Student: One tyrosine on our target, a CHCH domain-containing protein from Ostreococcus, has several side chains of this antibody Fv gathered around it.

Target: MSDEEARASAVPASAMLFAVHKHLQTRCAEKTSAFLKCKKGDQDPEKCLRQGAAMTGCLVEVLRDLKATCGDELNAYAECLDYRSNNFEKCRREQEAFETKCSLGK

Starting design: VH: EVKLQESGPSLVKPSQTLSLTCSVTGDSVADGKWSWIRQFPGNRLEYMGFVDASGDTYYNPSLKSRISITRDTSKNQYYLDLNSVTTEDTAVYYCANHLLTYWGQGTTVTVSS VL: DIELTQSPATLSVTPGNSVSISCRASQSLLNSLFQNSLFWYQQKSHESPRLLIKYAKKLLSGIPSRFSGSGSGTDFTLSINSVETEDLAVYFCQQKLNNRTTFGGGTKLEIK

Here is the predicted structure of the unmutated complex.
């Protein structure tokens, strides 16, 4: 499968984005900020395509790295959040297992 | 250990509403996402829909005008209502968690005059 | 919705031999984690379905190692190495991309 097909195949479910939000905040803050600043300064969507691609690329890299290191733990945490409609308090066991294996301080 | 058990009538007349109950133990209906699935004669499985912890639902488009999934969190139960049934709705009905890792035993419902 | 096509519909095998069951999806089942949202179930007579394999390849705890899954994107295979008489069942694939769950039509495994 091509890289373009992988990037276009699906948007992450909300449960997955909530599961990894801390890792995204840690690794992708500058690219996210650059995209948001571009959108505030210019409403033309074509002028922020490069910043959007950088942000999306960072997201893909983070997810790929987490899958390689702690994919089972990430899946279990995301499945719990999906099952519990993003109620973090009901998924603390899964969260701890995930965040222990894929620590935020890397 | 999560357990699910279907209950309701085994015979329903055409044009009536099929109503089933799923009783859940080992987990809270209020805190989960819960599904109904049916299996026709000849083994074909059809996913019918779910209700989530917020009370929001998803319904299979083929059933959307006829199906309702609700819950009563004080009884730890959730429900299937299927309106205007025909003989083609004859099936084994299963309740299950959304991950489809825990299933009830199934209840056979026959739609017949 | 995503259609799943299983083949064959019925499969007959002598115990000890190996079999493969095919599931083809009408579109790619890869999710944003590059995992295939494809699951395999076994259903013995008078029982509810039992999950065997998650995400195309992940064998669940307690399932015999003679079961395995392979494939990616749209083409998937459930393999049973050295079939035993207890494997008599109907096998289903199931997809759950974007909460729009569908099932394959099933493959009945018969033991000679």
């Amino acid at each position: 499968m091509s890289d373009e097909e992988a990037r276009a195949s699906a948007v992450p479910a909300s449960a997955m984005l909530f599961a990894v939000h801390k890792h995204l905040q840690t690794r992708c803050a500058e690219k996210t900020s650059a995209f948001l600043k571009c959108k505030k300064g210019d409403q033309d969507p074509e002028k922020c395509l490069r910043q959007g691609a950088a942000m999306t690329g960072c997201l893909v890299e983070v997810l790929r790295d987490l899958k390689a290191t702690c994919g089972d733990e990430l899946n279990a945490y995301a499945e719990c959040l999906d099952y519990r409609s993003n109620n973090f308090e009901k998924c603390r066991r899964e969260q701890e297992a995930f965040e222990t294996k894929c620590s935020l301080g890397k | 250990e999560v357990k699910l058990q279907e209950s309701g009538p085994s015979l329903v007349k055409p044009s009536q509403t099929l109503s089933l109950t799923c009783s859940v133990t080992g987990d809270s209906v209020a805190d989960g996402k819960w599904s109904w699935i049916r299996q026709f004669p000849g083994n074909r499985l059809e996913y019918m829909g779910f209700v989530d912890a917020s009370g929001d639902t998803y319904y299979n488009p083929s059933l959307k005008s006829r199906i309702s999934i609700t819950r009563d969190t004080s009884k730890n139960q959730y429900y299937l209502d299927l309106n205007s049934v025909t003989t083609e709705d004859t099936a084994v009905y299963y309740c299950a968690n959304h991950l489809l890792t825990y299933w009830g035993q199934g209840t056979t419902v026959t739609v017949s005059s | 919705d995503i259609e799943l096509t299983q083949s064959p519909a019925t499969l007959s095998v002598t115990p000890g031999n190996s079999v493969s069951i095919s599931c083809r999806a009408s579109q790619s089942l890869l999710n944003s984690l590059f995992q295939n949202s494809l699951f395999w179930y076994q259903q013995k007579s008078h029982e509810s379905p039992r999950l065997l394999i998650k995400y195309a390849k992940k064998l669940l705890s307690g399932i015999p190692s003679r079961f395995s899954g392979s494939g990616s994107g749209t083409d998937f295979t459930l393999s049973i190495n050295s079939v035993e008489t207890e494997d008599l069942a109907v096998y289903f694939c199931q997809q759950k991309l974007n909460n729009r769950t569908t099932f394959g039509g099933g493959t009945k495994l018969e033991i000679k």

What surrounds it?

Tutor: All structures and binding outcomes here are computed, not measured. Numbering each chain sequentially, that is target Tyr83, met by heavy-chain Asp27, Lys33, Trp34 and Asn97. Each variant builds on the best design so far, the parent.

Student: Heavy-chain Ser28 and Asp52 only graze target Arg84 and Ser85, respectively. Would S28H with D52Y bind better or worse than the parent?

Tutor: Far worse, by prediction. No reliable pose emerges. Either new ring might crowd the interface edge.

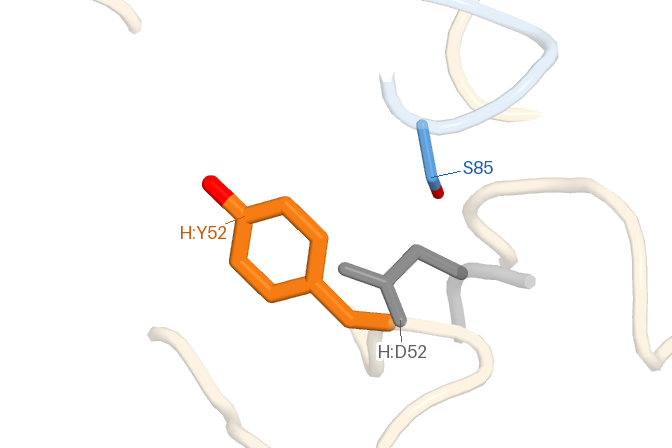
Heavy-chain D52Y near target Ser85, with the old side chain gray, the new one orange and target residues blue. Each close-up shows one of several predicted models, with close polar atoms joined by dashes; a bond that most other predictions lack is treated as absent in the text.

Student: Heavy-chain Asp31 salt-bridges target Lys90, and its backbone hydrogen-bonds to Arg84. Would heavy-chain D31T with D52Y be preferred?

Tutor: No, the parent is predicted to bind far better. The pose is uncertain, but threonine cannot keep the salt bridge, and the recurring tyrosine is also suspect.

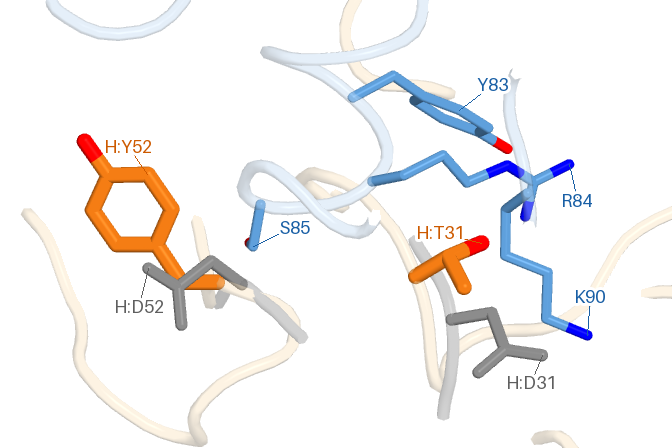
Heavy-chain D52Y and D31T, overlaid on the parent's pose, with target Tyr83, Arg84, Ser85 and Lys90.

Student: Heavy-chain D52S and N97I change the residues beside target Ser85 and against Tyr83. Beneficial, detrimental or neutral?

Tutor: Neutral in the prediction, so the parent stays. Serine still grazes Ser85 and isoleucine rests against Tyr83, suggesting that neither original side chain is essential.

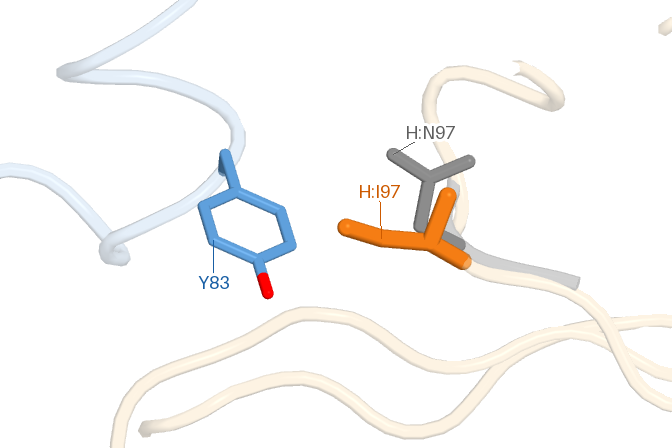
Heavy-chain N97I with target Tyr83.

Student: Light-chain Asn31 grazes target Ala10, Tyr55 lies against Asn75 and hydrogen-bonds to Glu79, and Lys58 salt-bridges Asp72. Is N31R, Y55N and K58Y together better or worse?

Tutor: Predicted binding is worse, with no dependable pose. Losing both the ring at position 55 and the charge pair could explain it.

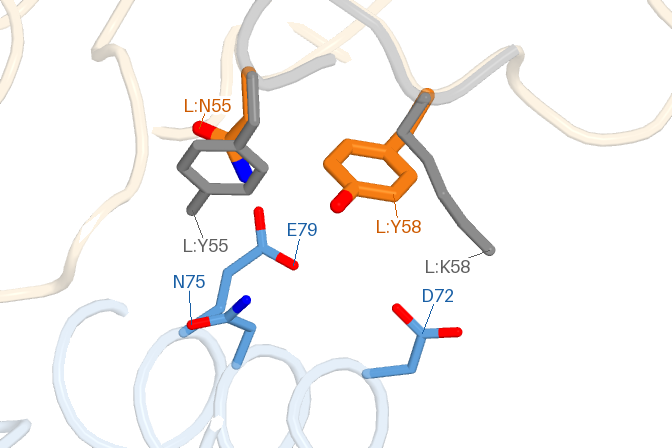
Light-chain Y55N and K58Y with target Asp72, Asn75 and Glu79.

Student: Heavy-chain Ala53 hydrogen-bonds to target Ser85 through its backbone. Would A53H, alongside light-chain Y55K, be preferred?

Tutor: No, it is expected to bind far worse, and its placement is unresolved. Lysine might seem suited to target Glu79, but probably cannot replace tyrosine's broad packing surface.

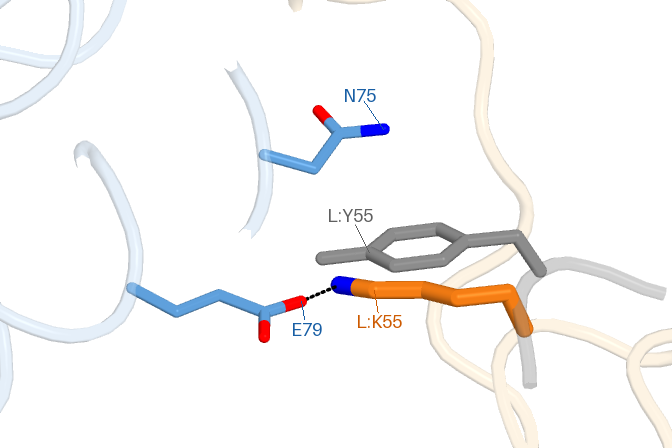
Light-chain Y55K with target Asn75 and Glu79.

Student: Heavy-chain Gly32 skims target Tyr83 and Arg84, while light-chain Ser32 touches target Pro12. How would you label heavy-chain G32P with light-chain S32T and Y55I?

Tutor: Strongly detrimental, as modelled. There is no trustworthy pose, though proline could distort CDR-H1, and the light chain again loses its ring.

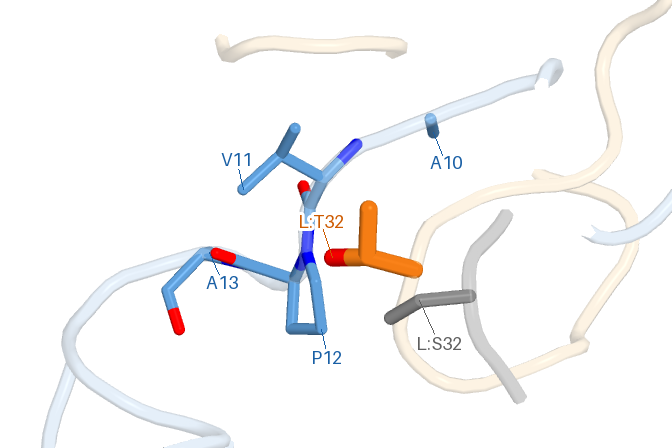
Light-chain S32T, overlaid on the parent's pose, with target Ala10 through Ala13.

Student: Heavy-chain Lys33 salt-bridges target Asp82 and leans on Tyr83. Light-chain Gln35 contacts target Lys67 and Asn75, and light-chain Lys54 pairs with target Glu79. Better or worse with K33I, Q35Y and K54H?

Tutor: Far worse, the prediction says, without a settled pose. Removing two positive charges facing an acidic helix is a plausible cause.

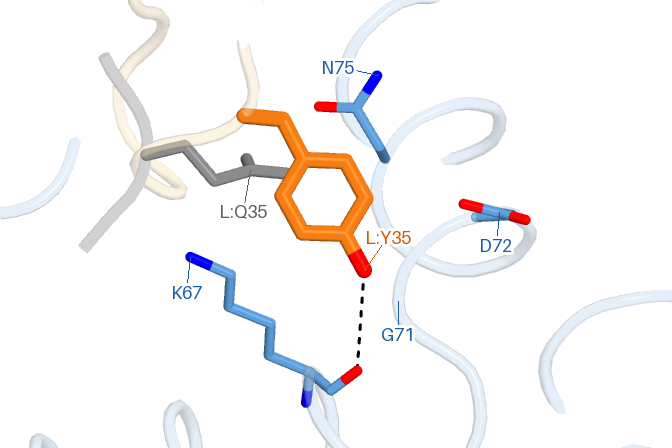
Light-chain Q35Y with target Lys67, Gly71, Asp72 and Asn75.

Student: Would heavy-chain G32L and N97S, both by target Tyr83, be preferred when joined by light-chain K58L, opposite target Asp72?

Tutor: No, computed binding is far worse. With the pose unclear, I can only suggest crowding near Tyr83 or the lost Asp72 salt bridge.

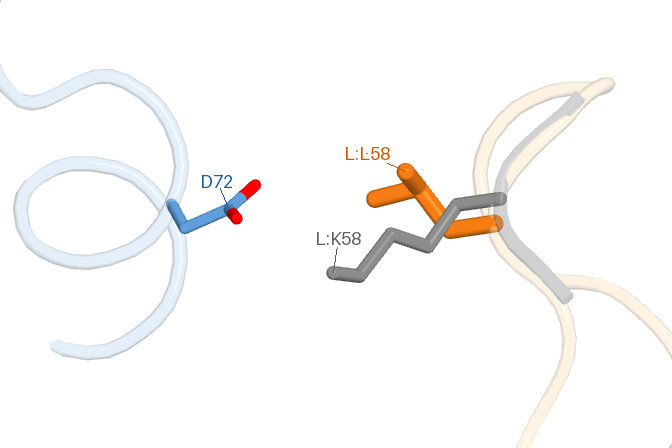
Light-chain K58L, overlaid on the parent's pose, with target Asp72.

Student: Heavy-chain Asp27 hydrogen-bonds to target Tyr83 and salt-bridges Arg84. Which label fits heavy-chain D27L with D52L?

Tutor: Detrimental, by a large predicted margin. No convincing pose appears. Leucine can make neither polar interaction, although either mutation could be responsible.

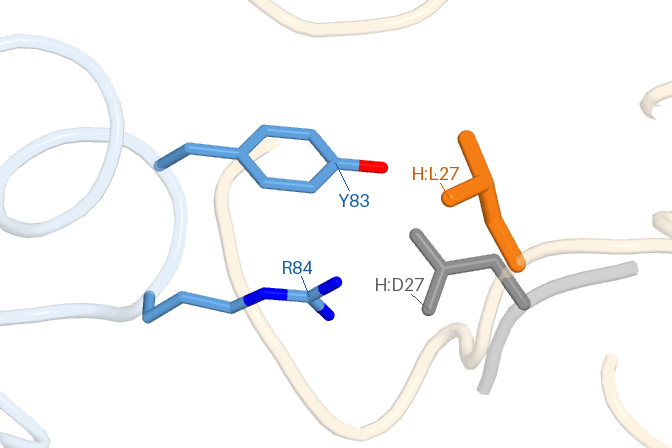
Heavy-chain D27L, overlaid on the parent's pose, with target Tyr83 and Arg84.

Student: Heavy-chain D27Y and A53Y with light-chain S32I alter the partners of target Arg84, Ser85 and Pro12. Better or worse?

Tutor: Worse in the model, and the pose shifts. Heavy-chain Tyr27 finds no stable partner, heavy-chain Tyr53 reaches target Arg93 and Glu94, and light-chain Ile32 meets target Ala13, Met16, Leu17 and Leu63. Heavy-chain Asp31 loses target Arg84 and Lys90, so the losses in CDR-H1 may outweigh these gains.

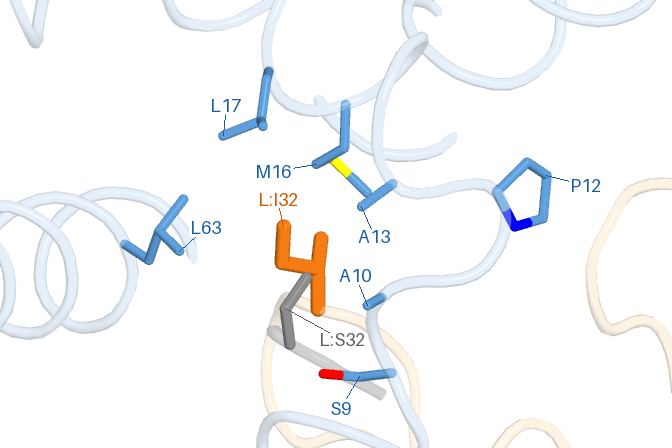
Light-chain S32I with target residues including Pro12, Ala13, Met16, Leu17 and Leu63.

Student: Heavy-chain His98 just brushes target Asp82 and Tyr83. Would H98F with light-chain Y55K be preferred?

Tutor: No, the parent should bind better, by prediction. The contacts are unresolved, but Y55K has now fared poorly with two different partners.

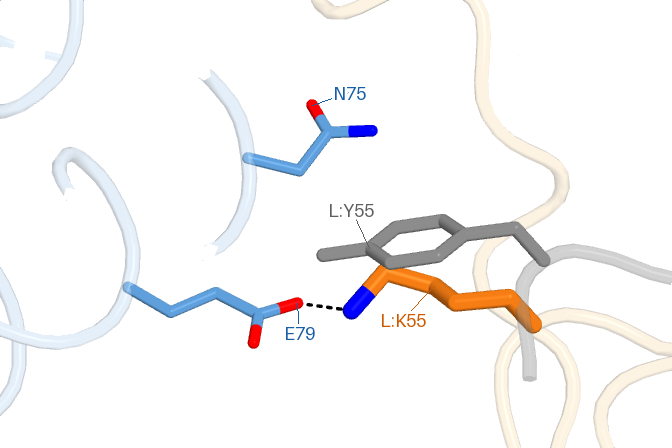
Light-chain Y55K beside target Asn75 and Glu79.

Student: Take heavy-chain S28K, near target Arg84, with light-chain Q35N, where glutamine touches target Lys67 and hydrogen-bonds to Asn75. Your label?

Tutor: Beneficial, as computed, so this becomes the parent. The shorter asparagine hydrogen-bonds to both Lys67 and Asn75, and light-chain Phe34 gains packing against target Leu63 and Lys67. The new lysine makes no lasting contact, which hints at the light-chain mutation without isolating it.

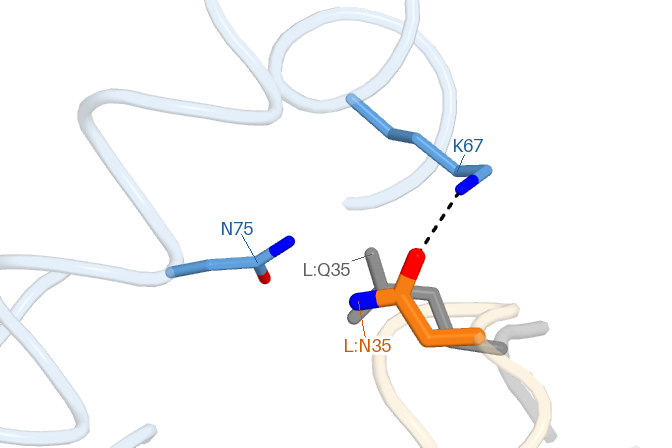
Light-chain Q35N with target Lys67 and Asn75.

Student: Heavy-chain D52E lengthens the acid near target Ser85, and light-chain Y55F removes the hydroxyl by target Glu79. Better or worse?

Tutor: Neither; predicted binding is about the same, and the parent stays. Glutamate gains a hydrogen bond to Ser85, while phenylalanine loses one but still covers Asn75 and Glu79. The ring seems more important than its hydroxyl, unless the mutations offset each other.

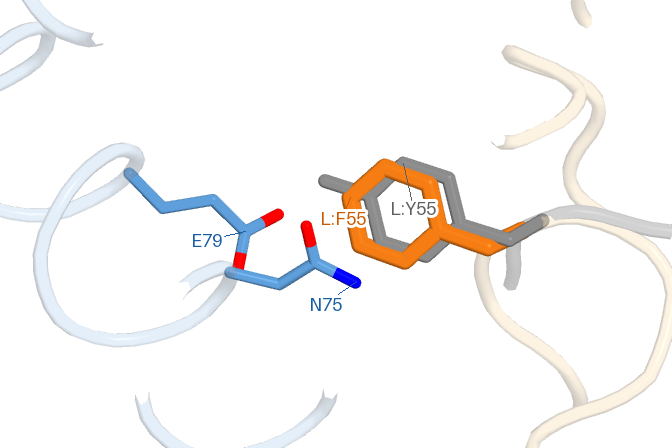
Light-chain Y55F with target Asn75 and Glu79.

Student: Heavy-chain Leu99 now touches target Tyr83, and light-chain Leu33 touches target Met16 and Leu74. Would heavy-chain L99Y with light-chain L33R and Y55G be preferred?

Tutor: No, expected binding is far worse, with no credible pose. Arginine brings charge to a greasy patch and glycine removes the ring; either could hurt.

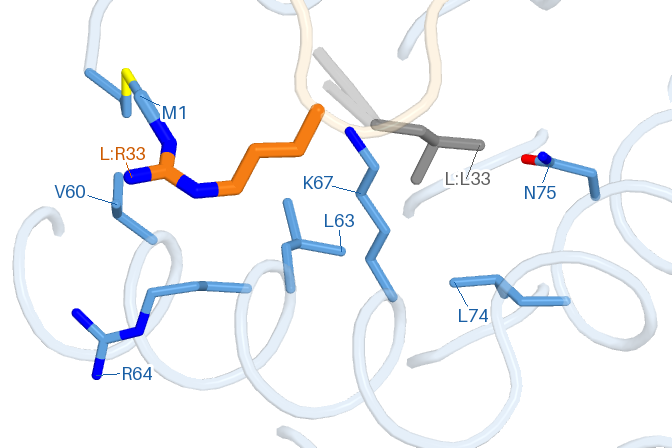
Light-chain L33R with target residues including Val60, Leu63, Arg64, Lys67 and Leu74.

Student: How about heavy-chain D31E and S54R with light-chain Y55F? Heavy-chain Asp31 pairs with target Lys90, and heavy-chain Ser54 hardly reaches target Ser85.

Tutor: Neutral by prediction, so none is kept. Glutamate preserves the salt bridge, arginine hydrogen-bonds to the Ser85 backbone, and phenylalanine retains the ring's packing. Added contacts need not bring a net gain.

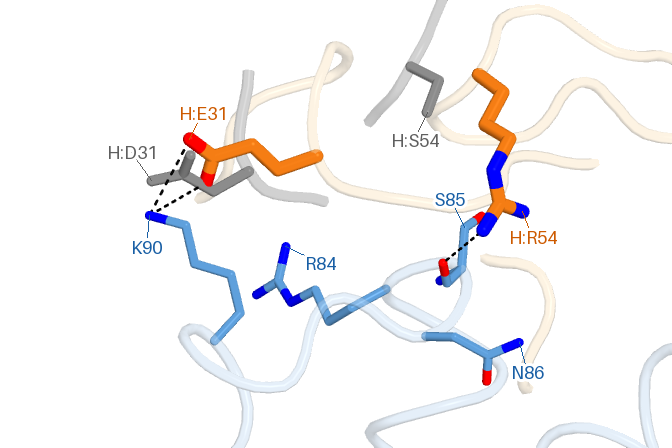
Heavy-chain D31E and S54R with target Arg84, Ser85, Asn86 and Lys90.

Student: Light-chain Phe34 lies against target Leu63, Arg64 and Lys67. Is F34G better or worse when combined with light-chain L33A, by target Met16, and heavy-chain G32A, by target Tyr83?

Tutor: Better, according to the prediction, and all three carry forward. Heavy-chain Ala32 now presses on Tyr83, and heavy-chain His98 hydrogen-bonds to target Asp82. Light-chain Ala33 meets target Leu74 and Asn75, while light-chain Gly34 scarcely touches the target and Asn35 loses its hydrogen bonds. A methyl may fill a small gap beside Tyr83; the contacts do not explain why trimming the light chain is tolerated.

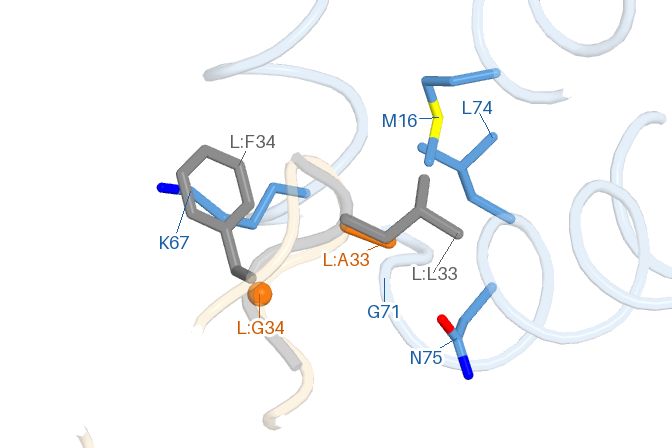
Light-chain L33A and F34G, with the parent overlaid on the new pose, near target Met16, Lys67, Leu74 and Asn75.

Student: Heavy-chain Asp27 pairs with target Arg84, while heavy-chain Ala32 and Asn97 touch target Tyr83. Would D27W, A32Y and N97V be preferred?

Tutor: No, the parent's modelled binding is far better. The variant cannot be placed reliably, but it gives up a salt bridge, and two large rings probably overfill the space.

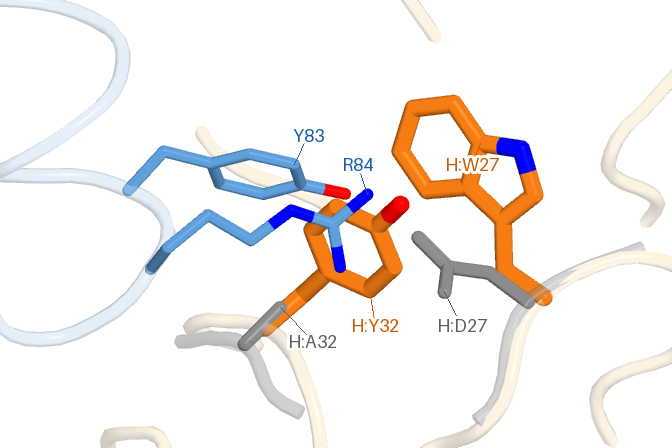
Heavy-chain A32Y and D27W, overlaid on the parent's pose, with target Tyr83 and Arg84.

Student: Light-chain Asn31 now hydrogen-bonds to target Asn75, and light-chain Ser32 touches target Met16. What label goes to N31D and S32I with heavy-chain A53I, at the backbone contact to target Ser85?

Tutor: Beneficial in the prediction, making a new parent. Light-chain Ile32 nestles among target Pro12, Leu59, Val60 and Leu63, and its backbone hydrogen-bonds to Arg7. Light-chain Asp31 only skims that arginine, light-chain Leu30 gains target Asp3 and Arg7, and heavy-chain Ile53 rests on Ser85. Burying the hydrophobic patch plausibly helps, though S32I also appeared in a losing variant, so context seems to matter.

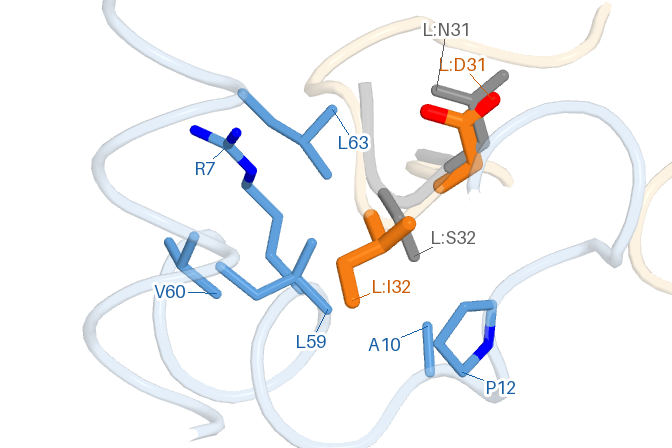
Light-chain S32I and N31D, with the parent overlaid on the new pose, near target Arg7, Pro12, Leu59, Val60 and Leu63.

Student: Which design is best overall?

Tutor: That one, predicted to bind far better than the start, with a confidently modelled interface. It carries heavy-chain S28K, G32A and A53I, and light-chain N31D, S32I, L33A, F34G and Q35N.

Final design: VH: EVKLQESGPSLVKPSQTLSLTCSVTGDKVADAKWSWIRQFPGNRLEYMGFVDISGDTYYNPSLKSRISITRDTSKNQYYLDLNSVTTEDTAVYYCANHLLTYWGQGTTVTVSS VL: DIELTQSPATLSVTPGNSVSISCRASQSLLDIAGNNSLFWYQQKSHESPRLLIKYAKKLLSGIPSRFSGSGSGTDFTLSINSVETEDLAVYFCQQKLNNRTTFGGGTKLEIK

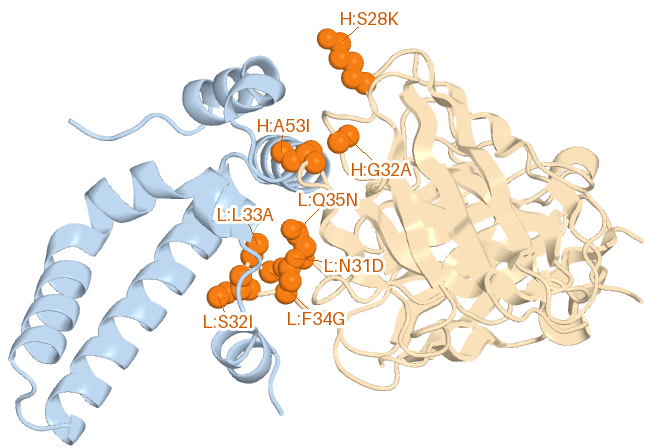
The final complex, with the target pale blue, the binder pale orange and side chains that differ from the start as orange spheres.

Student: So what does this target want from a binder?

Tutor: The predictions favor matched charges: heavy-chain acids at 27 and 31 for target Arg84 and Lys90, heavy-chain Lys33 and light-chain Lys96 for target Asp82, and light-chain Lys54 and Lys58 for target Glu79 and Asp72.

They also favor snug packing around target Tyr83, from a small alanine at heavy-chain 32 alongside heavy-chain Asn97 and Leu99. On the light chain, they favor an aromatic ring at 55 over target Asn75 and Glu79, a short amide at 35 for target Lys67 and Asn75, and isoleucine at 32 for the hydrophobic patch, followed by two small residues.

They argue against stripping the paired charges, removing that ring, or putting proline or bulky residues at heavy-chain 32, or tyrosine or leucine at heavy-chain 52. Since every variant combines mutations, each of these preferences remains an inference.